The target is glyoxalase from Mesonia.

Target sequence: MKSRSEALFQLRPNLNLATSPLQNPLEHFQNTCLRPILKFQNELLLEVFKMHIRKRKNLFYSLKKEDRPTYISNEISKDNQLRKLLQGITLALFTFEELSFYQENKSEINKRINRLIAQRLIDQLQLLEA

Starting minibinder sequence: SELDEIKGKPLTAKEHREAYQALADKARAAGDEELQRQALSSVADYAFPGNEDEDDDAYPDMDDPEARRRYYRRRRQ

Nothing here is measured experimentally: all structures and binding outcomes are computational predictions.

## Tyrosine at 45

Problem: What happens when the binder's third helix takes the mutation D to Y at position 45?

Solution: Predicted binding is weaker than for the parent, the best design so far, which stays until a variant beats it. Binder D45 lies against target L15 and K39 and forms salt bridges with K39 and R120. Tyrosine lacks that negative charge, which may explain why the variant has no reliable pose.

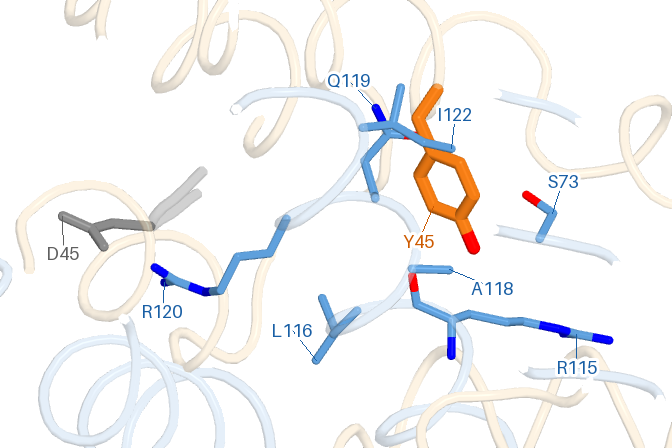
D to Y at position 45, overlaid on the parent's pose, with the old side chain gray, the new one orange, and target residues including R115, Q119 and R120 blue. Throughout, dashed lines are the polar contacts of just the one model drawn; the discussion ignores those that don't recur across predictions.

## Aspartate at 54

Problem: Does shortening an acid in helix 4, E to D at position 54, matter?

Solution: The prediction is essentially unchanged. Neither side chain keeps a lasting contact with the target, and the charge is the same. The parent stays.

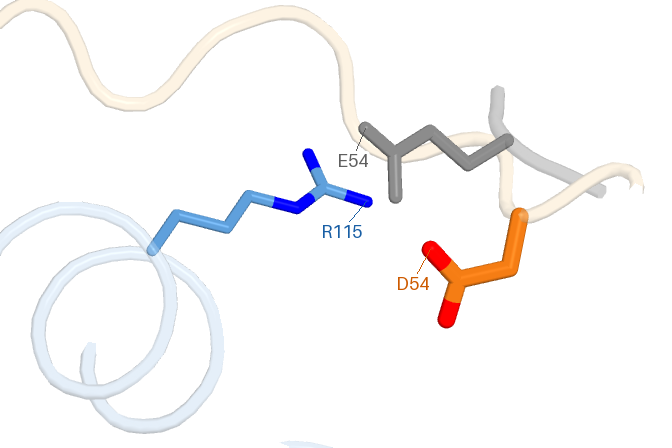
E to D at position 54, near target R115.

## Alanine at 14

Problem: How does K to A at position 14, in helix 2, fare?

Solution: This variant comes out ahead in the prediction and becomes the parent. Neither residue engages the target consistently. The binder shifts its placement, but direct contacts do not explain the gain.

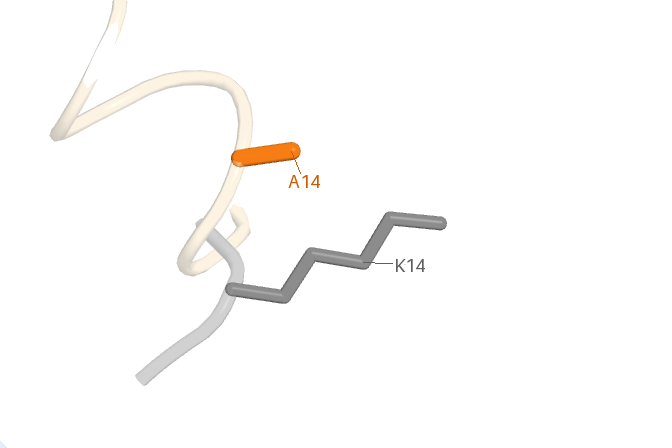
K to A at position 14, with no target residue near enough to show.

## Glutamine at 44

Problem: What follows from A to Q at position 44, in helix 3?

Solution: The calculation strongly disfavors it. Binder A44 rests its methyl group against target R120, whereas the glutamine variant cannot be placed with confidence. The longer side chain probably crowds a spot where the helix approaches the target closely.

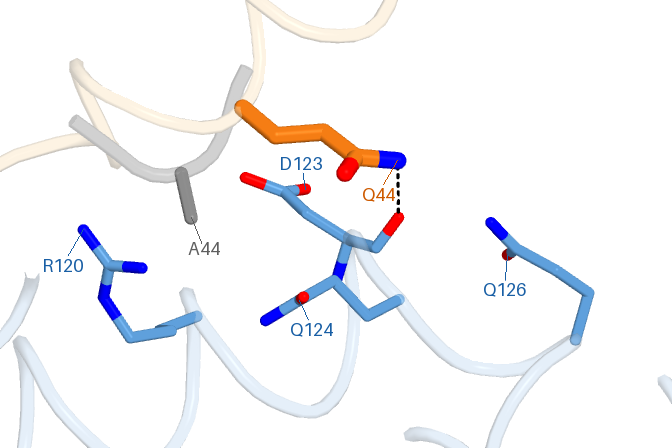
A to Q at position 44, with target R120, D123, Q124 and Q126.

## Aspartate at 41

Problem: Suppose helix 3 gains a charge through S to D at position 41. What changes?

Solution: Predicted binding stays about level, so serine remains. Its hydrogen bond to target K39 gives way to salt bridges with K39 and R120 and contact with N42. Other contacts come and go, and the loss of binder K7's hydrogen bonds to target N14 and N16 may help offset the new charge pairing.

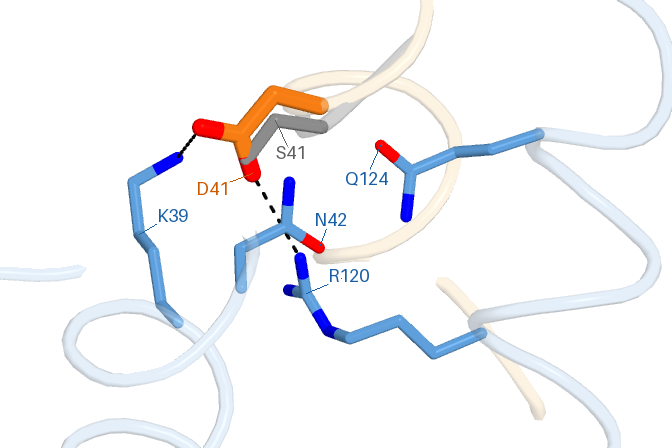
S to D at position 41, with target K39, N42 and R120.

## Glutamate at 49

Problem: In the loop after helix 3, what does P to E at position 49 do?

Solution: It gives a better predicted binder and is carried forward. Proline sits against target R115 and L116, while glutamate only grazes L17, N31 and R35. Neighboring binder F48 now meets target R115 and Q119, so the benefit may come from freeing the loop of proline's rigid ring.

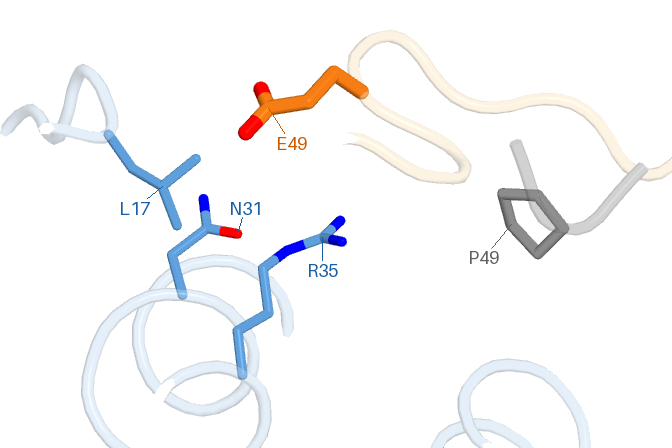
P to E at position 49, with the parent overlaid on the variant's pose near target L17, N31 and R35.

## Isoleucine at 40

Problem: How much does an isomer swap in helix 3, L to I at position 40, matter?

Solution: Predicted binding is much weaker. Leucine touches target Q124 and L127, but isoleucine reaches only Q124. Binder Q36 also loses its hydrogen bond to target Q126. Branching closer to the backbone apparently fits this surface less well, despite similar hydrophobicity.

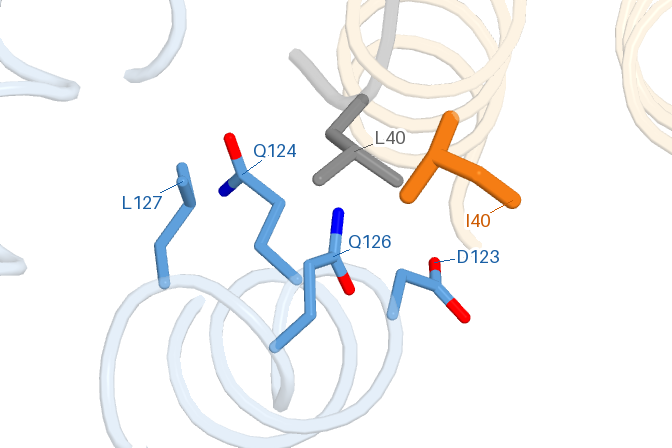
L to I at position 40, with target Q124, Q126 and L127.

## Leucine at 41

Problem: What if helix 3 takes a hydrophobic mutation, S to L at position 41?

Solution: The variant falls far behind in the prediction. In this parent, S41 hydrogen-bonds to target K39 and R120. Leucine leans on target Q124 instead, and the binder moves. A hydrocarbon side chain is probably a poor substitute for a hydroxyl beside these positive charges.

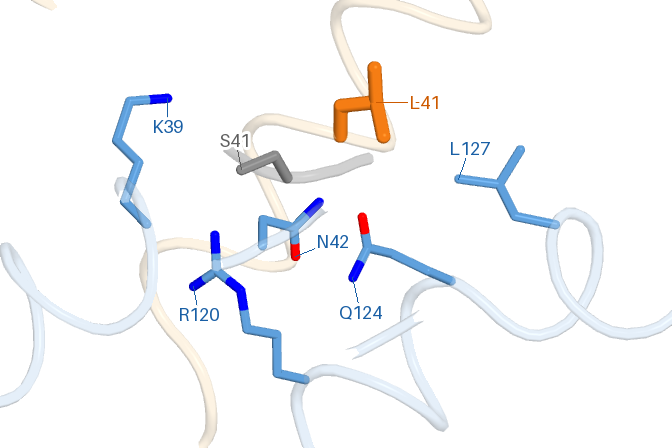
S to L at position 41, with target K39, R120 and Q124.

## Glutamine at 41

Problem: And how does a polar mutation, S to Q at position 41, fare?

Solution: It too is a much poorer predicted binder. Glutamine contacts target N42 in place of serine's bonds to K39 and R120. The pose changes, and binder S42 and D63 lose their links to target K39 and R83, respectively. Since aspartate was tolerated, the site seems to need a side chain that is both short and polar.

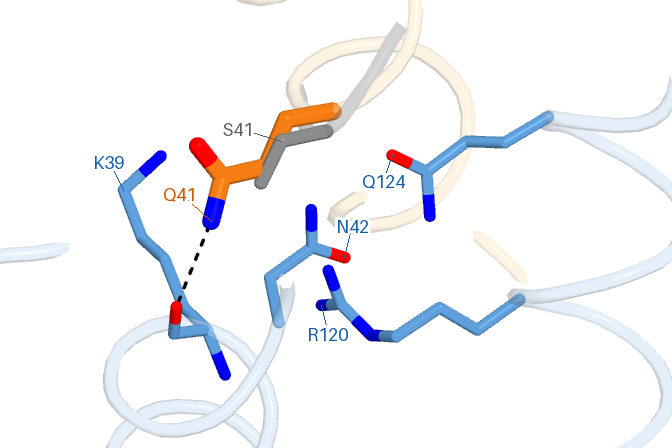
S to Q at position 41, with target K39, N42 and R120.

## Leucine at 58

Problem: What comes of A to L at position 58, in helix 4?

Solution: The calculation favors it, and it joins the parent. Alanine only brushes target N74, while L58 hydrogen-bonds through its backbone to target S77. The binder resettles, bringing its L40 against target Q126 and giving up F48's contacts with target R115 and Q119. The gain may reflect this repositioning more than leucine's own packing.

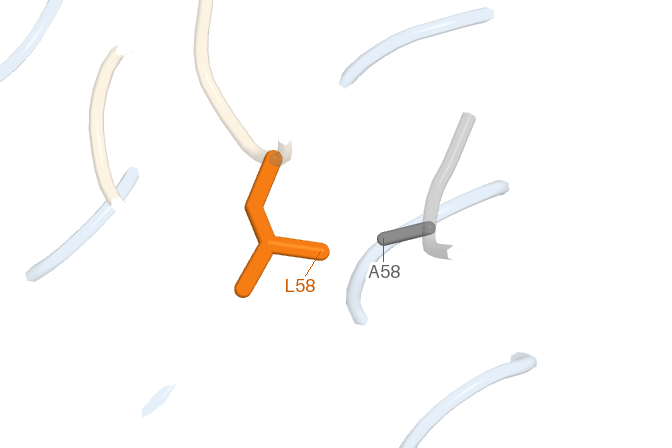
A to L at position 58, with the parent overlaid on the variant's pose and no target residue near enough to show.

## Leucine at 37

Problem: Back in helix 3, what is the effect of R to L at position 37?

Solution: Predicted binding becomes far weaker. Arginine lies against target L127, whereas leucine meets target E43. Trading the L127 contact for a nonpolar group beside an acid is plausibly costly, even though binder D63 gains a salt bridge with target R83.

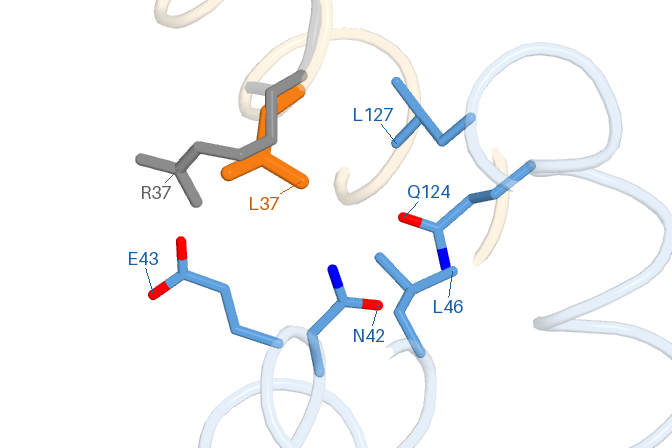
R to L at position 37, with target E43 and L127.

## Tryptophan at 45

Problem: Where does D to W at position 45, in the same helix, leave the design?

Solution: It comes out far behind in the prediction. Aspartate's salt bridges to target K39 and R120 are impossible for tryptophan, and no dependable pose emerges. As with tyrosine, lost charge and added bulk could both contribute.

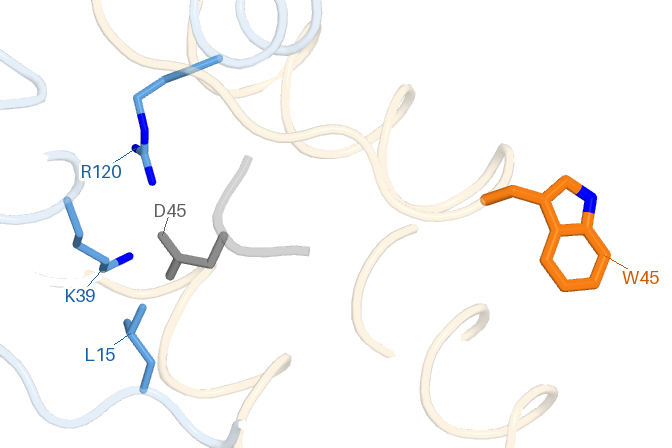
D to W at position 45, overlaid on the parent's pose beside target L15, K39 and R120.

## Valine at 42

Problem: Does S to V at position 42, also in helix 3, alter the result?

Solution: The calculation has no real preference, and the parent stays. Serine hydrogen-bonds to target K39, which valine scarcely reaches. That bond appears dispensable, or is balanced by new contacts such as binder F48 with target Q119.

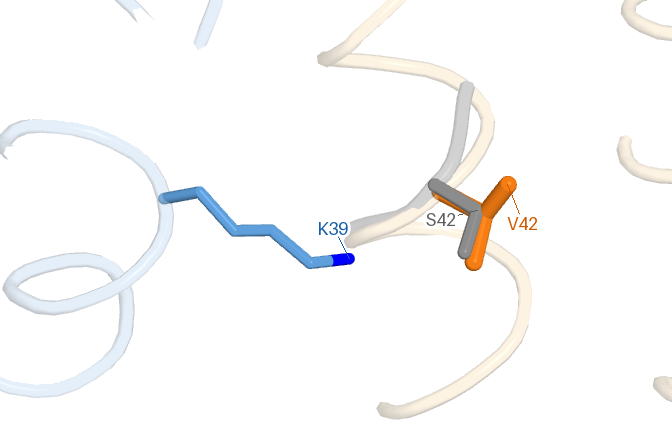
S to V at position 42, beside target K39.

## Isoleucine at 44

Problem: How does helix 3 respond to A to I at position 44?

Solution: The variant is a poorer predicted binder. Isoleucine keeps alanine's contact with target R120 and adds D123 and Q124. However, binder Q36 and R37 lose their hold on target Q126 and L127, suggesting that bulk here disturbs the fit farther along the helix.

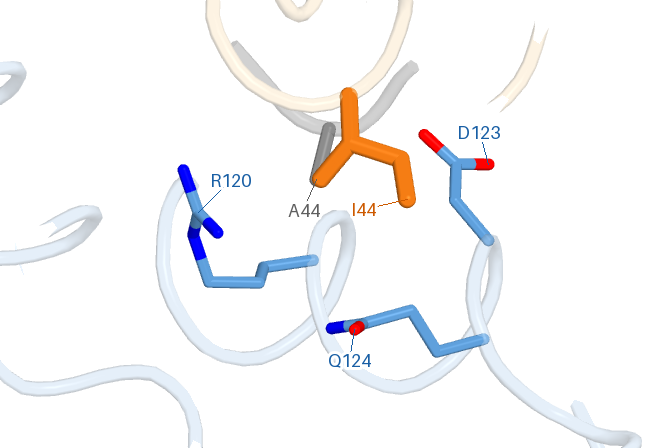
A to I at position 44, with target R120, D123 and Q124.

## Serine at 71

Problem: In helix 5, what does Y to S at position 71 bring?

Solution: Much weaker predicted binding results. Tyrosine hydrogen-bonds to target N74 and rests on S77 and K78, while serine makes no persistent contact. Binder M62 and Y72 also part from target S77 and K78, respectively, so the ring probably anchors this whole patch.

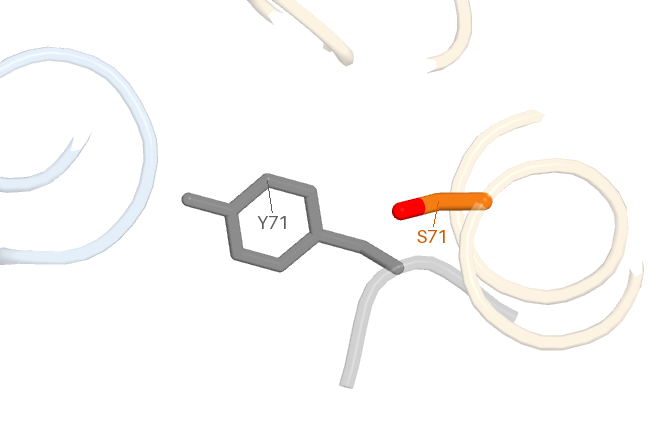
Y to S at position 71, with the parent overlaid on the variant's pose and no target residue near enough to show.

## Arginine at 44

Problem: What about a positive charge in helix 3, A to R at position 44?

Solution: This mutation is disfavored by the calculation. Alanine's contact with target R120 is replaced by packing against D123 and Q124 and a hydrogen bond to Q124. As with isoleucine, binder Q36 and R37 lose contacts. Every larger residue tried here does worse, which points to size as the likely limit.

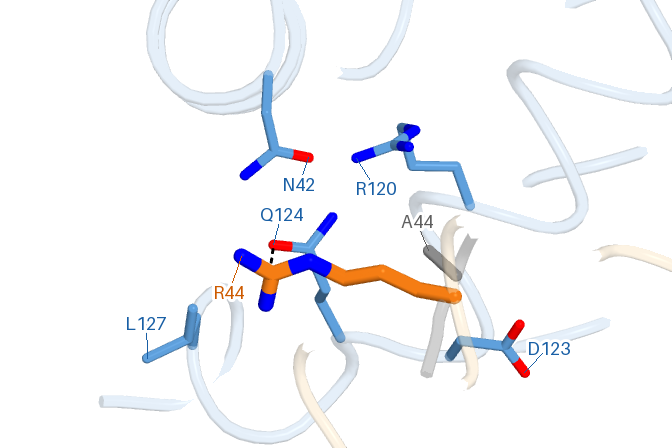
A to R at position 44, with target R120, D123 and Q124.

## Lysine at 47

Problem: Just past helix 3, how does A to K at position 47 turn out?

Solution: Predicted binding is stronger, and the variant becomes the parent. Alanine only skims target R35, Q119 and D123, whereas lysine settles against Q119. Its longer chain may supply packing that outweighs the lost salt bridge between binder E49 and target R35.

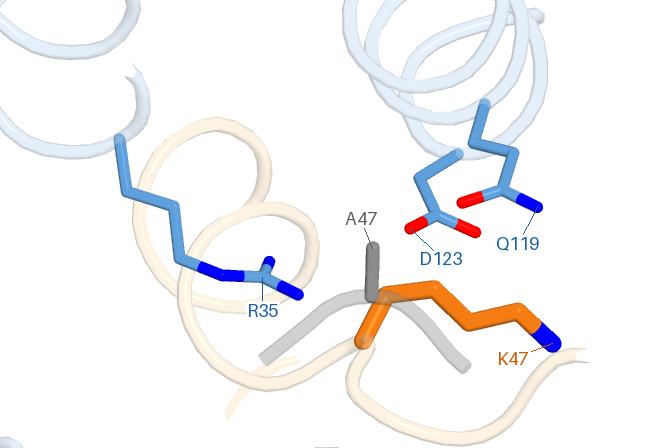
A to K at position 47, with target R35, Q119 and D123.

## Glutamate at 17

Problem: What does a charge reversal in helix 2, R to E at position 17, produce?

Solution: A far poorer predicted binder emerges. Arginine forms a salt bridge with target D123, but glutamate finds no stable partner. Losing that attraction, perhaps with repulsion between the acids, is the likely cause.

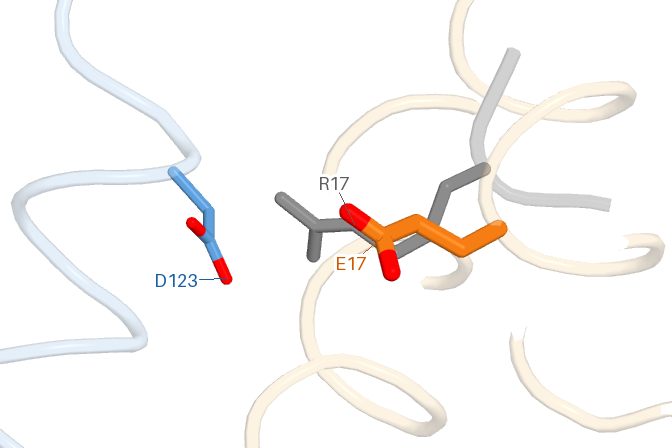
R to E at position 17, near target D123.

## What the predictions favor

The best design carries K to A at position 14, A to K at position 47, P to E at position 49 and A to L at position 58. It is a far better predicted binder than the starting design, and its interface is modelled with confidence.

Final sequence: SELDEIKGKPLTAAEHREAYQALADKARAAGDEELQRQALSSVADYKFEGNEDEDDDLYPDMDDPEARRRYYRRRRQ

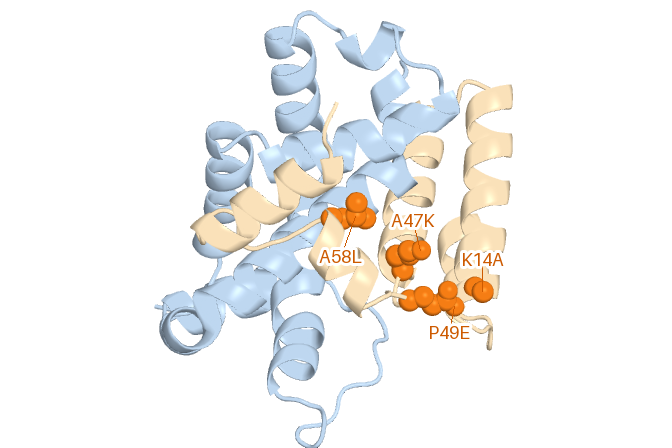
The final complex, with the target pale blue, the binder pale orange and the mutated side chains as orange spheres.

The predictions favor a closely fitted third helix. Facing target K39 and R120, they prefer an acid at binder position 45 and a short polar residue at 41, with a small alanine at 44. Binder L40 and R37 supply the shape and reach to meet target L127.

Beyond that helix, they favor a positive charge at binder position 17 for target D123, and tyrosine at 71 for target N74, S77 and K78. Lysine at 47 adds packing against target Q119, while the gains at binder positions 14, 49 and 58 may act indirectly, through loop shape or placement. Binder positions 42 and 54 tolerate the mutations tried.

The calculations argue against larger residues at binder position 44, leucine or glutamine at 41, aromatic rings at 45, isoleucine at 40, leucine at 37, serine at 71 and charge reversal at 17.